A tryptophan lies on one of the strands of this site, offering a broad aromatic face and a ring NH that can donate a hydrogen bond. The target is an SsgA family sporulation and cell division regulator from Streptomycetaceae, and the binder is a nanobody, numbered sequentially along its chain rather than by an antibody scheme. All structures and binding outcomes described here are computational predictions, and none comes from an assay.

Target sequence: MTTTFPQNLIDLTDGDNSVSVRALGPHPTEPGCFDAEIVVRTSFVTGRLWLFLSPRRLAEWRTTLDALAAGHDTTWMEPDSGPSFGIRLWGERECPEVVIEDESLSMVTVTVPIGLEADWLDEQRRLLQAFTETHGTGHG

Starting nanobody: QVQLVETGGGLVQPGGSLRLSCTASGFTVSTAVMTWYRQAPGKQRELVAVINSRDGSTNYTDSVRGRFTISRDNTKNMVYLQMNSLKPEDTAVYYCNVLGGSSWGQGTQVTVSS

Here is the predicted structure of the unmutated complex.
Amino acid sequence: MTTTFPQNLIDLTDGDNSVSVRALGPHPTEPGCFDAEIVVRTSFVTGRLWLFLSPRRLAEWRTTLDALAAGHDTTWMEPDSGPSFGIRLWGERECPEVVIEDESLSMVTVTVPIGLEADWLDEQRRLLQAFTETHGTGHG
Amino acid sequence: QVQLVETGGGLVQPGGSLRLSCTASGFTVSTAVMTWYRQAPGKQRELVAVINSRDGSTNYTDSVRGRFTISRDNTKNMVYLQMNSLKPEDTAVYYCNVLGGSSWGQGTQVTVSS
């Protein structure tokens, strides 16, 4: 597999609304870490937030995917010093919602309903596996 | 070895200005997302400003927007914070870092009082 950037870690879309997390490149000072961004695209809102991906955050995303598969709503990256990324399986429109909070600068919360396909969790697991295979990470 | 050295702090009256400087070594600013944080006594360190050095895009916490300007000089490997219209609530120790970086400098004290 060829290592290129940007590379998707998370890609949630229904063709109209999307939320993705993508690595932009290796972090300049922290080994095993990446500069990354969250990207929101809808017909109404387009936005992005910069974030830091560490081996710990990657391991926590795997745990988050397991909790989602068990039917639990989740929050990835606790909202204490950067963005947080939540998934509600049963939102107000009876479809998944992605909840993104910028708790460091704008203090804005964006909730994006996404009509995800039945195999969306398998797709996210595949993206995580490909990411860890490409970069030799995932211990933790 | 990653090092960050902050300078330019001092005592200033309300409404005054200061320019903080951050000298980075051990990594290249031009490929980094650089930040300024501040920490007032008894409070948590808070993010104040960010610059993506690759394209120069910036963002700020609401309490300083329009008053503070983050900038960089990639050839000198430096980051700056121009602080205008200073208020007593801006009193803090100011730190620069790379976003997500674990190495911190000593910071530079800014005190705004009459």

The tryptophan is the target's W50. Its neighbors on the strands include D35 and R48, while one target loop presents H27, P28, T29 and E30 and another presents S104 and L105. In the starting model, the nanobody's CDR2 covers W50 and pairs with the charges beside it, CDR3 runs along the H27 loop, and framework residues meet the L105 loop. Each mutant is built on, and compared with, the best design so far, called the working design.

The first mutant, V33I/V50I, is predicted to strengthen binding greatly. In CDR1, V33 makes no lasting contact with the target, whereas I33 reaches the target's D35 and W50. The nanobody's own position 50, in CDR2, lies against that tryptophan as either valine or isoleucine. Each substitution adds a carbon to a branched hydrophobic side chain, which probably fills space around the ring, though their separate shares are unknown. Both enter the working design.

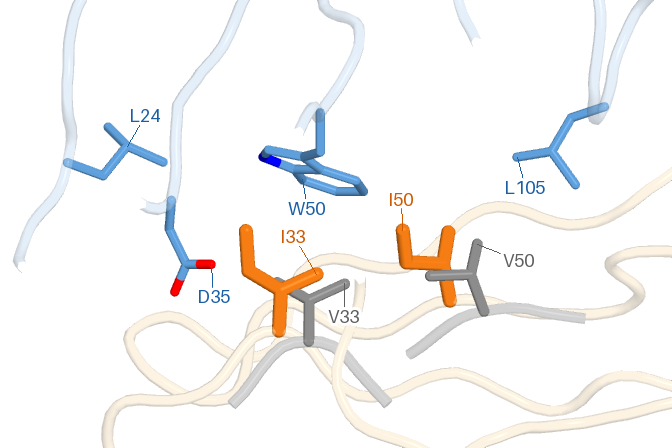
V33I/V50I near the target's L24, D35, W50 and L105, with old side chains in gray, new ones in orange and target residues in blue. Here and below, any dashes link polar atoms that lie close in one sampled model; the text follows the consensus of the predictions, so the two can differ.

G101D, in CDR3, is predicted to weaken binding severely. The glycine only grazes the target's H27, T29 and E30. Aspartate puts a negative charge close to E30, and the nanobody's S102 loses its backbone and side-chain hydrogen bonds to that glutamate. Repulsion is a likely contributor, as is the introduction of a side chain where there was none. The glycine stays.

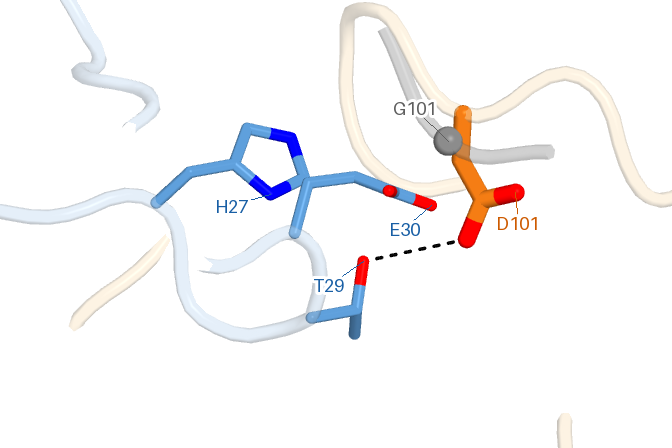
G101D beside the target's H27, T29 and E30.

With V98T, also in CDR3, predicted binding is improved. Valine rests against the target's H27, P28 and T29. Threonine has almost the same shape, so it keeps the contacts with H27 and P28, while its hydroxyl forms a hydrogen bond to T29. The nanobody's A32 also comes to touch P28. The gain plausibly comes from adding a polar partner without adding bulk, and T98 joins the working design.

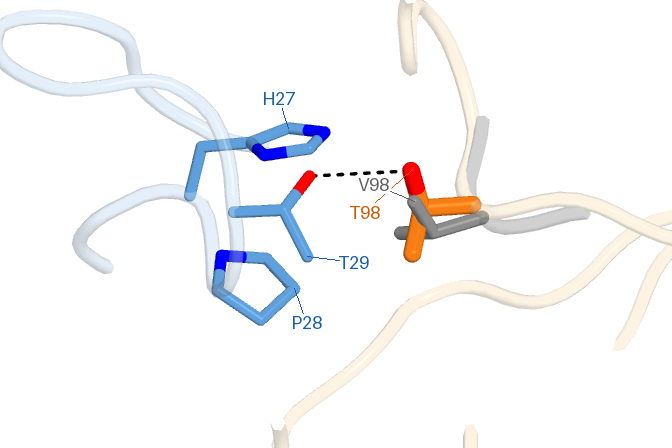
V98T against the target's H27, P28 and T29.

G101L is predicted to impair binding greatly. Leucine has no more purchase on the target's H27, T29 and E30 than glycine does, and the nanobody settles in a different position. Its T98 loses the contact with H27 and the bond to T29, and its R54 parts from the target's D35. Since leucine is uncharged, position 101 seems sensitive to bulk or backbone freedom as well. The substitution is dropped.

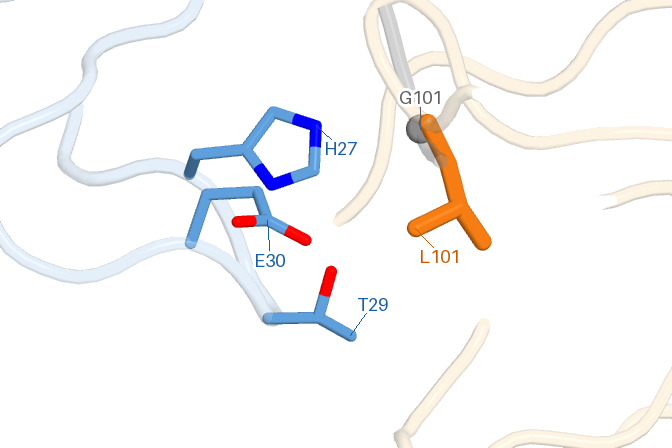
G101L next to the target's H27, T29 and E30.

R54I, in CDR2, leaves predicted binding essentially unchanged. Arginine forms a salt bridge with the target's D35, and isoleucine finds no consistent partner. The bridge therefore appears to contribute little, perhaps because the attraction only just repays the cost of taking both charges out of water. The working design keeps R54.

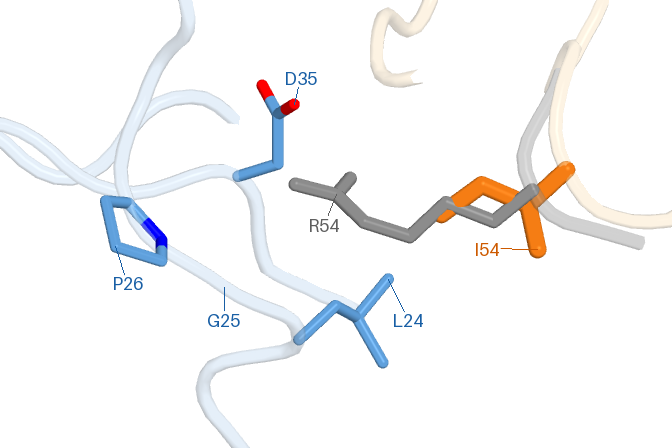
R54I near the target's L24, G25, P26 and D35.

For I33N, predicted binding is much weaker. Isoleucine fits against the target's D35 and W50, but asparagine scarcely reaches either. The nanobody's R54 trades its bridge with D35 for a contact with the target's L24, and T98 leaves the target's P28. A polar amide seems a poor replacement for hydrocarbon beside the tryptophan, even with an aspartate nearby. I33 is retained.

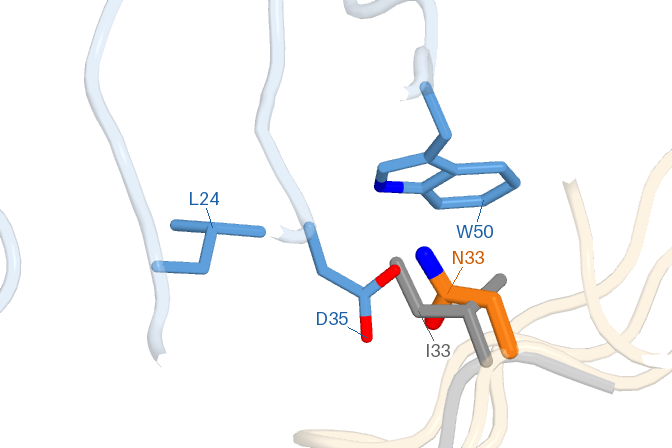
I33N beside the target's L24, D35 and W50.

The double mutant T31W/S102A is predicted to weaken binding sharply. In CDR1, T31 brushes the target's D35, and the much larger tryptophan merely brushes P28 instead. In CDR3, alanine keeps the backbone hydrogen bond to the target's E30 but lacks the hydroxyl for the side-chain bond. The R54 bridge and the contact of T98 with P28 also go. Unproductive bulk, the missing hydroxyl or both could be responsible, and neither substitution is kept.

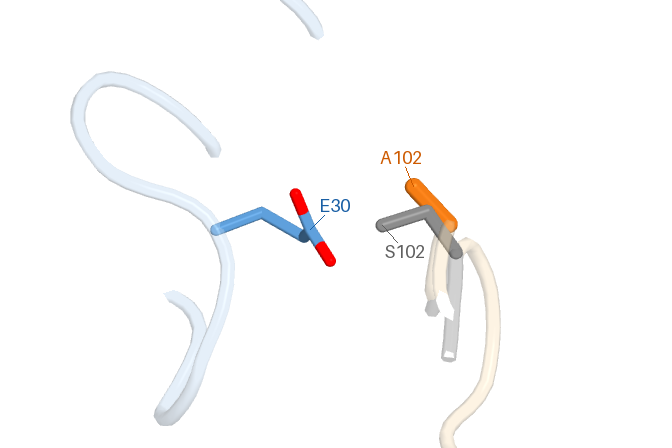
The S102A substitution beside the target's E30.

G100S, in CDR3, leaves predicted binding greatly reduced. The glycine makes only faint contact with the target's H27, E30 and F52, yet with serine the complex can no longer be modelled reliably. No new contacts can be read from it. The loop may need a backbone shape peculiar to glycine, or may have no room for even a small side chain. G100 stays.

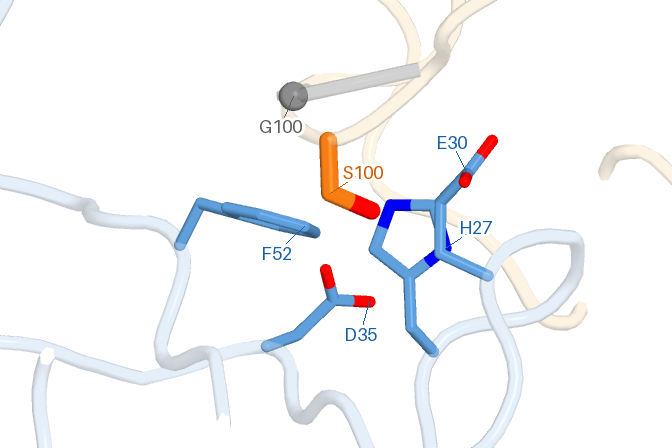
G100S laid onto the working design's pose, near the target's H27, E30, D35 and F52.

G100P is likewise predicted to impair binding severely, and again the nanobody has no dependable placement on the target. Proline restricts the backbone and removes its NH. That both it and the much milder serine fare so badly suggests a requirement for glycine itself, which the light contacts at this position would not reveal. The working design is unaltered.

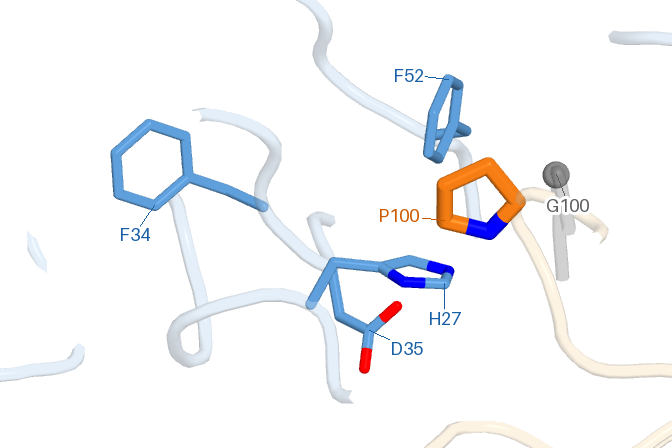
G100P laid onto the working design's pose, near the target's H27, F34, D35 and F52.

N52D, in CDR2, is predicted to improve binding. Asparagine simply leans on the target's W50. Aspartate preserves that contact, accepts a hydrogen bond from the tryptophan and forms a salt bridge with the target's R48. A carboxylate of nearly the same size as the amide thus serves both neighbors, which probably explains the gain. D52 is carried forward.

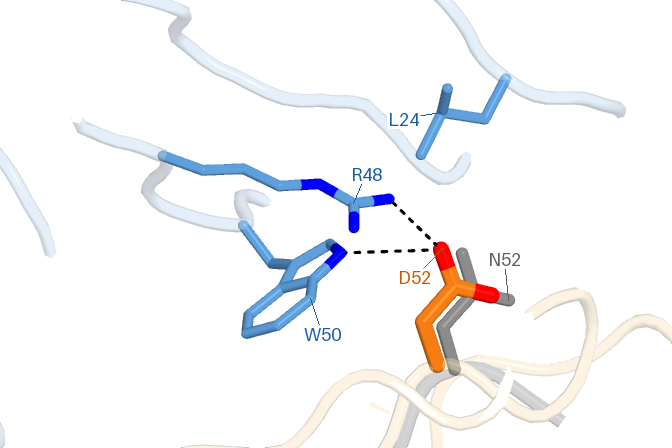
N52D among the target's L24, R48 and W50.

With L99I/G101L, both in CDR3, predicted binding is reduced. Isoleucine does what leucine did at position 99, bonding through its backbone to the target's H27 and touching W50 and L51. L101 now presses against the target's E30, but S102 loses its backbone bond to that residue, and T98 loses its hold on H27 and T29. The contacts point toward position 101, although this pair alone cannot settle the matter. Neither substitution is adopted.

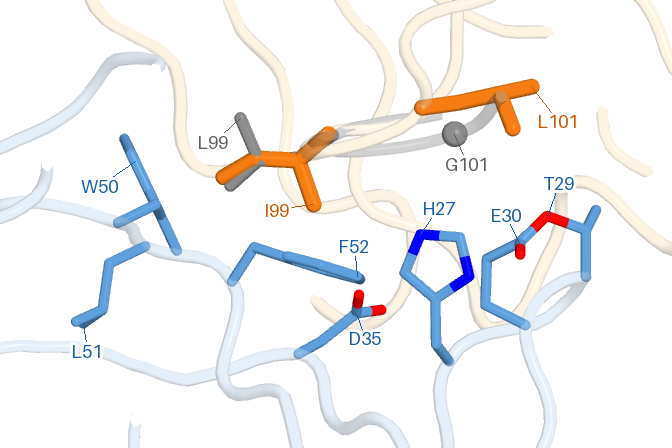
L99I/G101L with the target's H27, T29, E30, D35, W50, L51 and F52.

D55R, a charge reversal in CDR2, is predicted to weaken binding. Aspartate forms a salt bridge with the target's R48. Arginine finds a different partner in the target's E37, but brings positive charge close to the target's R22 and R48. The nanobody's D52 and S57 also lose their links to R48. The new bridge apparently cannot make up for disturbing this network, and D55 remains.

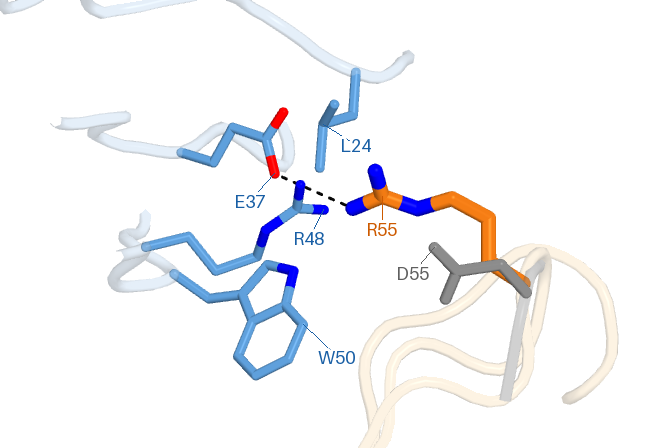
D55R near the target's L24, E37, R48 and W50.

Predicted binding is far weaker for D52N/S102D. The nanobody moves to another position, where N52 no longer engages the target's R48 or W50 and D102 makes neither of the serine's bonds to E30. Framework residue L47 leaves the target's S104, and T98 loses its bond to T29. Reversing N52D should cost something on its own, and an acid facing E30 may add to the damage. The mutant is set aside.

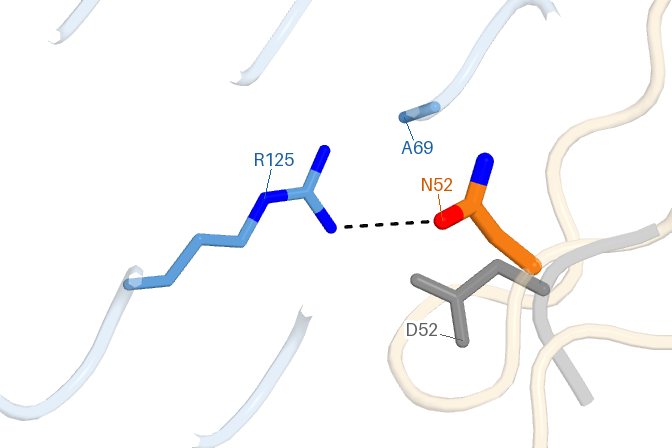
D52N, with the previous binder laid onto the new pose and the target's A69 and R125 drawn.

D52M/S57T, both in CDR2, is predicted to impair binding markedly. Methionine touches the target's L24 and W50 but gives up the aspartate's salt bridge and hydrogen bond. Threonine stays against W50 without the serine's hydrogen bond to the target's R48. Farther away, the nanobody's F27 and T98 lose the target's P28. Extra hydrophobic contact seems not to replace these polar links, though the loss cannot be divided between the substitutions. Both are discarded.

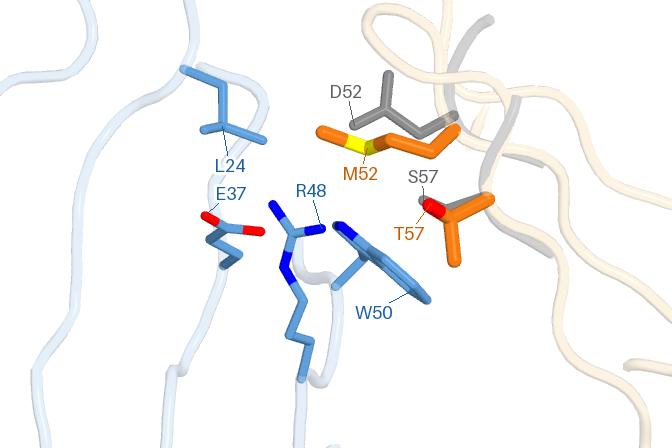
D52M/S57T among the target's L24, E37, R48 and W50.

With D52V alone, predicted binding is weaker. Valine still lies against the target's W50, but can neither bond to the ring NH nor pair with R48. The R54 bridge to the target's D35 also lapses, which mattered little in R54I. Taken with the asparagine and methionine variants, this suggests that the carboxylate is what gives position 52 its advantage. D52 stays.

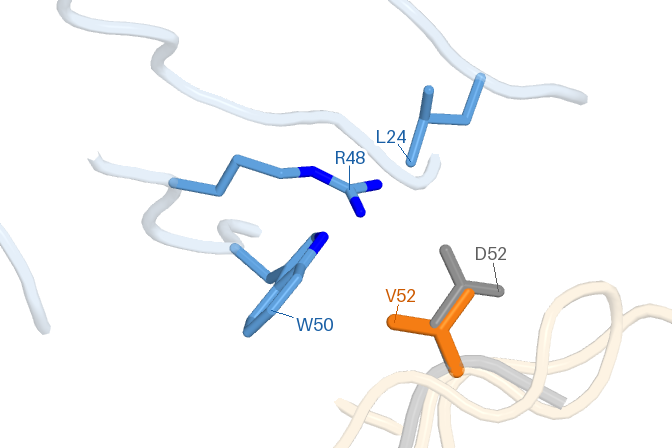
D52V beside the target's L24, R48 and W50.

T98H is predicted to weaken binding greatly. Histidine still hydrogen-bonds to the target's T29 and touches P28, but it loses the threonine's contact with H27, and the nanobody's S102 no longer bonds to E30. The larger ring probably displaces CDR3, which would explain why even valine, with no hydrogen bond to offer, serves better here. T98 is retained.

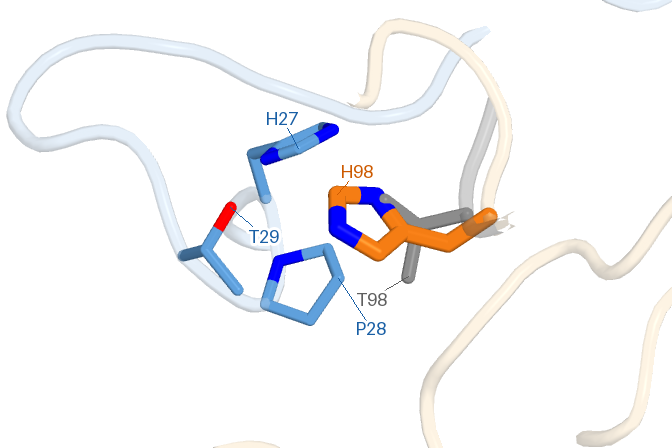
T98H against the target's H27, P28 and T29.

After S57N, predicted binding is about the same. Asparagine keeps the serine's contact with the target's W50 and drops its hydrogen bond to R48. That bond appears dispensable, perhaps because the nanobody's D52 and D55 already engage the arginine. With nothing gained, the working design keeps S57.

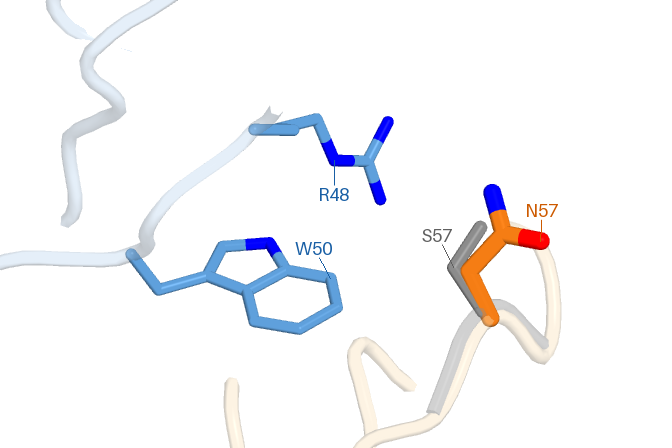
S57N next to the target's R48 and W50.

G101L, now on a design carrying D52, is again predicted to weaken binding, though less severely than before. Leucine contacts the target's H27 and E30 more fully than glycine does, and the nanobody's L99 gains the target's F52. However, T98 loses H27 and T29, and S102 loses its backbone bond to E30. The same losses occur in L99I/G101L, so G101L is probably enough to account for that result. The glycine is kept.

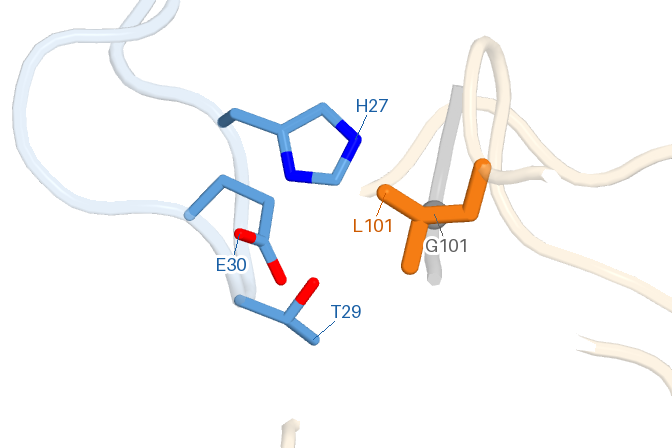
G101L alongside the target's H27, T29 and E30.

The best design overall carries V33I/V50I/N52D/V98T. Its interface is modelled with confidence, and its predicted binding is much stronger than that of the starting nanobody.

Final nanobody: QVQLVETGGGLVQPGGSLRLSCTASGFTVSTAIMTWYRQAPGKQRELVAIIDSRDGSTNYTDSVRGRFTISRDNTKNMVYLQMNSLKPEDTAVYYCNTLGGSSWGQGTQVTVSS

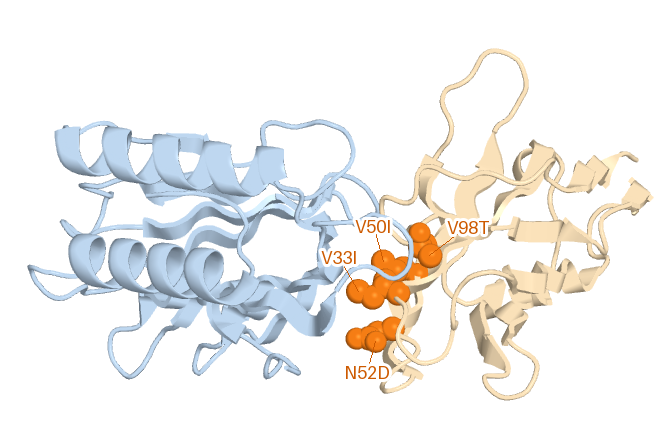
The final complex, with the target in pale blue, the nanobody in pale orange and the side chains that differ from the start as orange spheres.

The predictions favor a binder that surrounds the target's W50 with hydrophobic side chains, here I33, I50 and L99, and that meets the neighboring R48 with negative charge. Aspartate suits binder position 52 especially well, since it reaches both the arginine and the tryptophan, and aspartate is preferred over arginine at 55. The R54 salt bridge and the S57 hydrogen bond seem optional. The framework contacts with the target's S104 and L105 remain in the final model, but no substitution probes them directly.

Along the target's loop from H27 to E30, the predictions favor a compact CDR3: threonine at 98 to bond with T29, glycines at 100 and 101, and probably serine at 102 to hold E30. They argue against a polar amide at 33, a neutral replacement at 52, positive charge facing R48, negative charge facing E30, a bulky ring at 98, and any of the tested side chains in place of those glycines.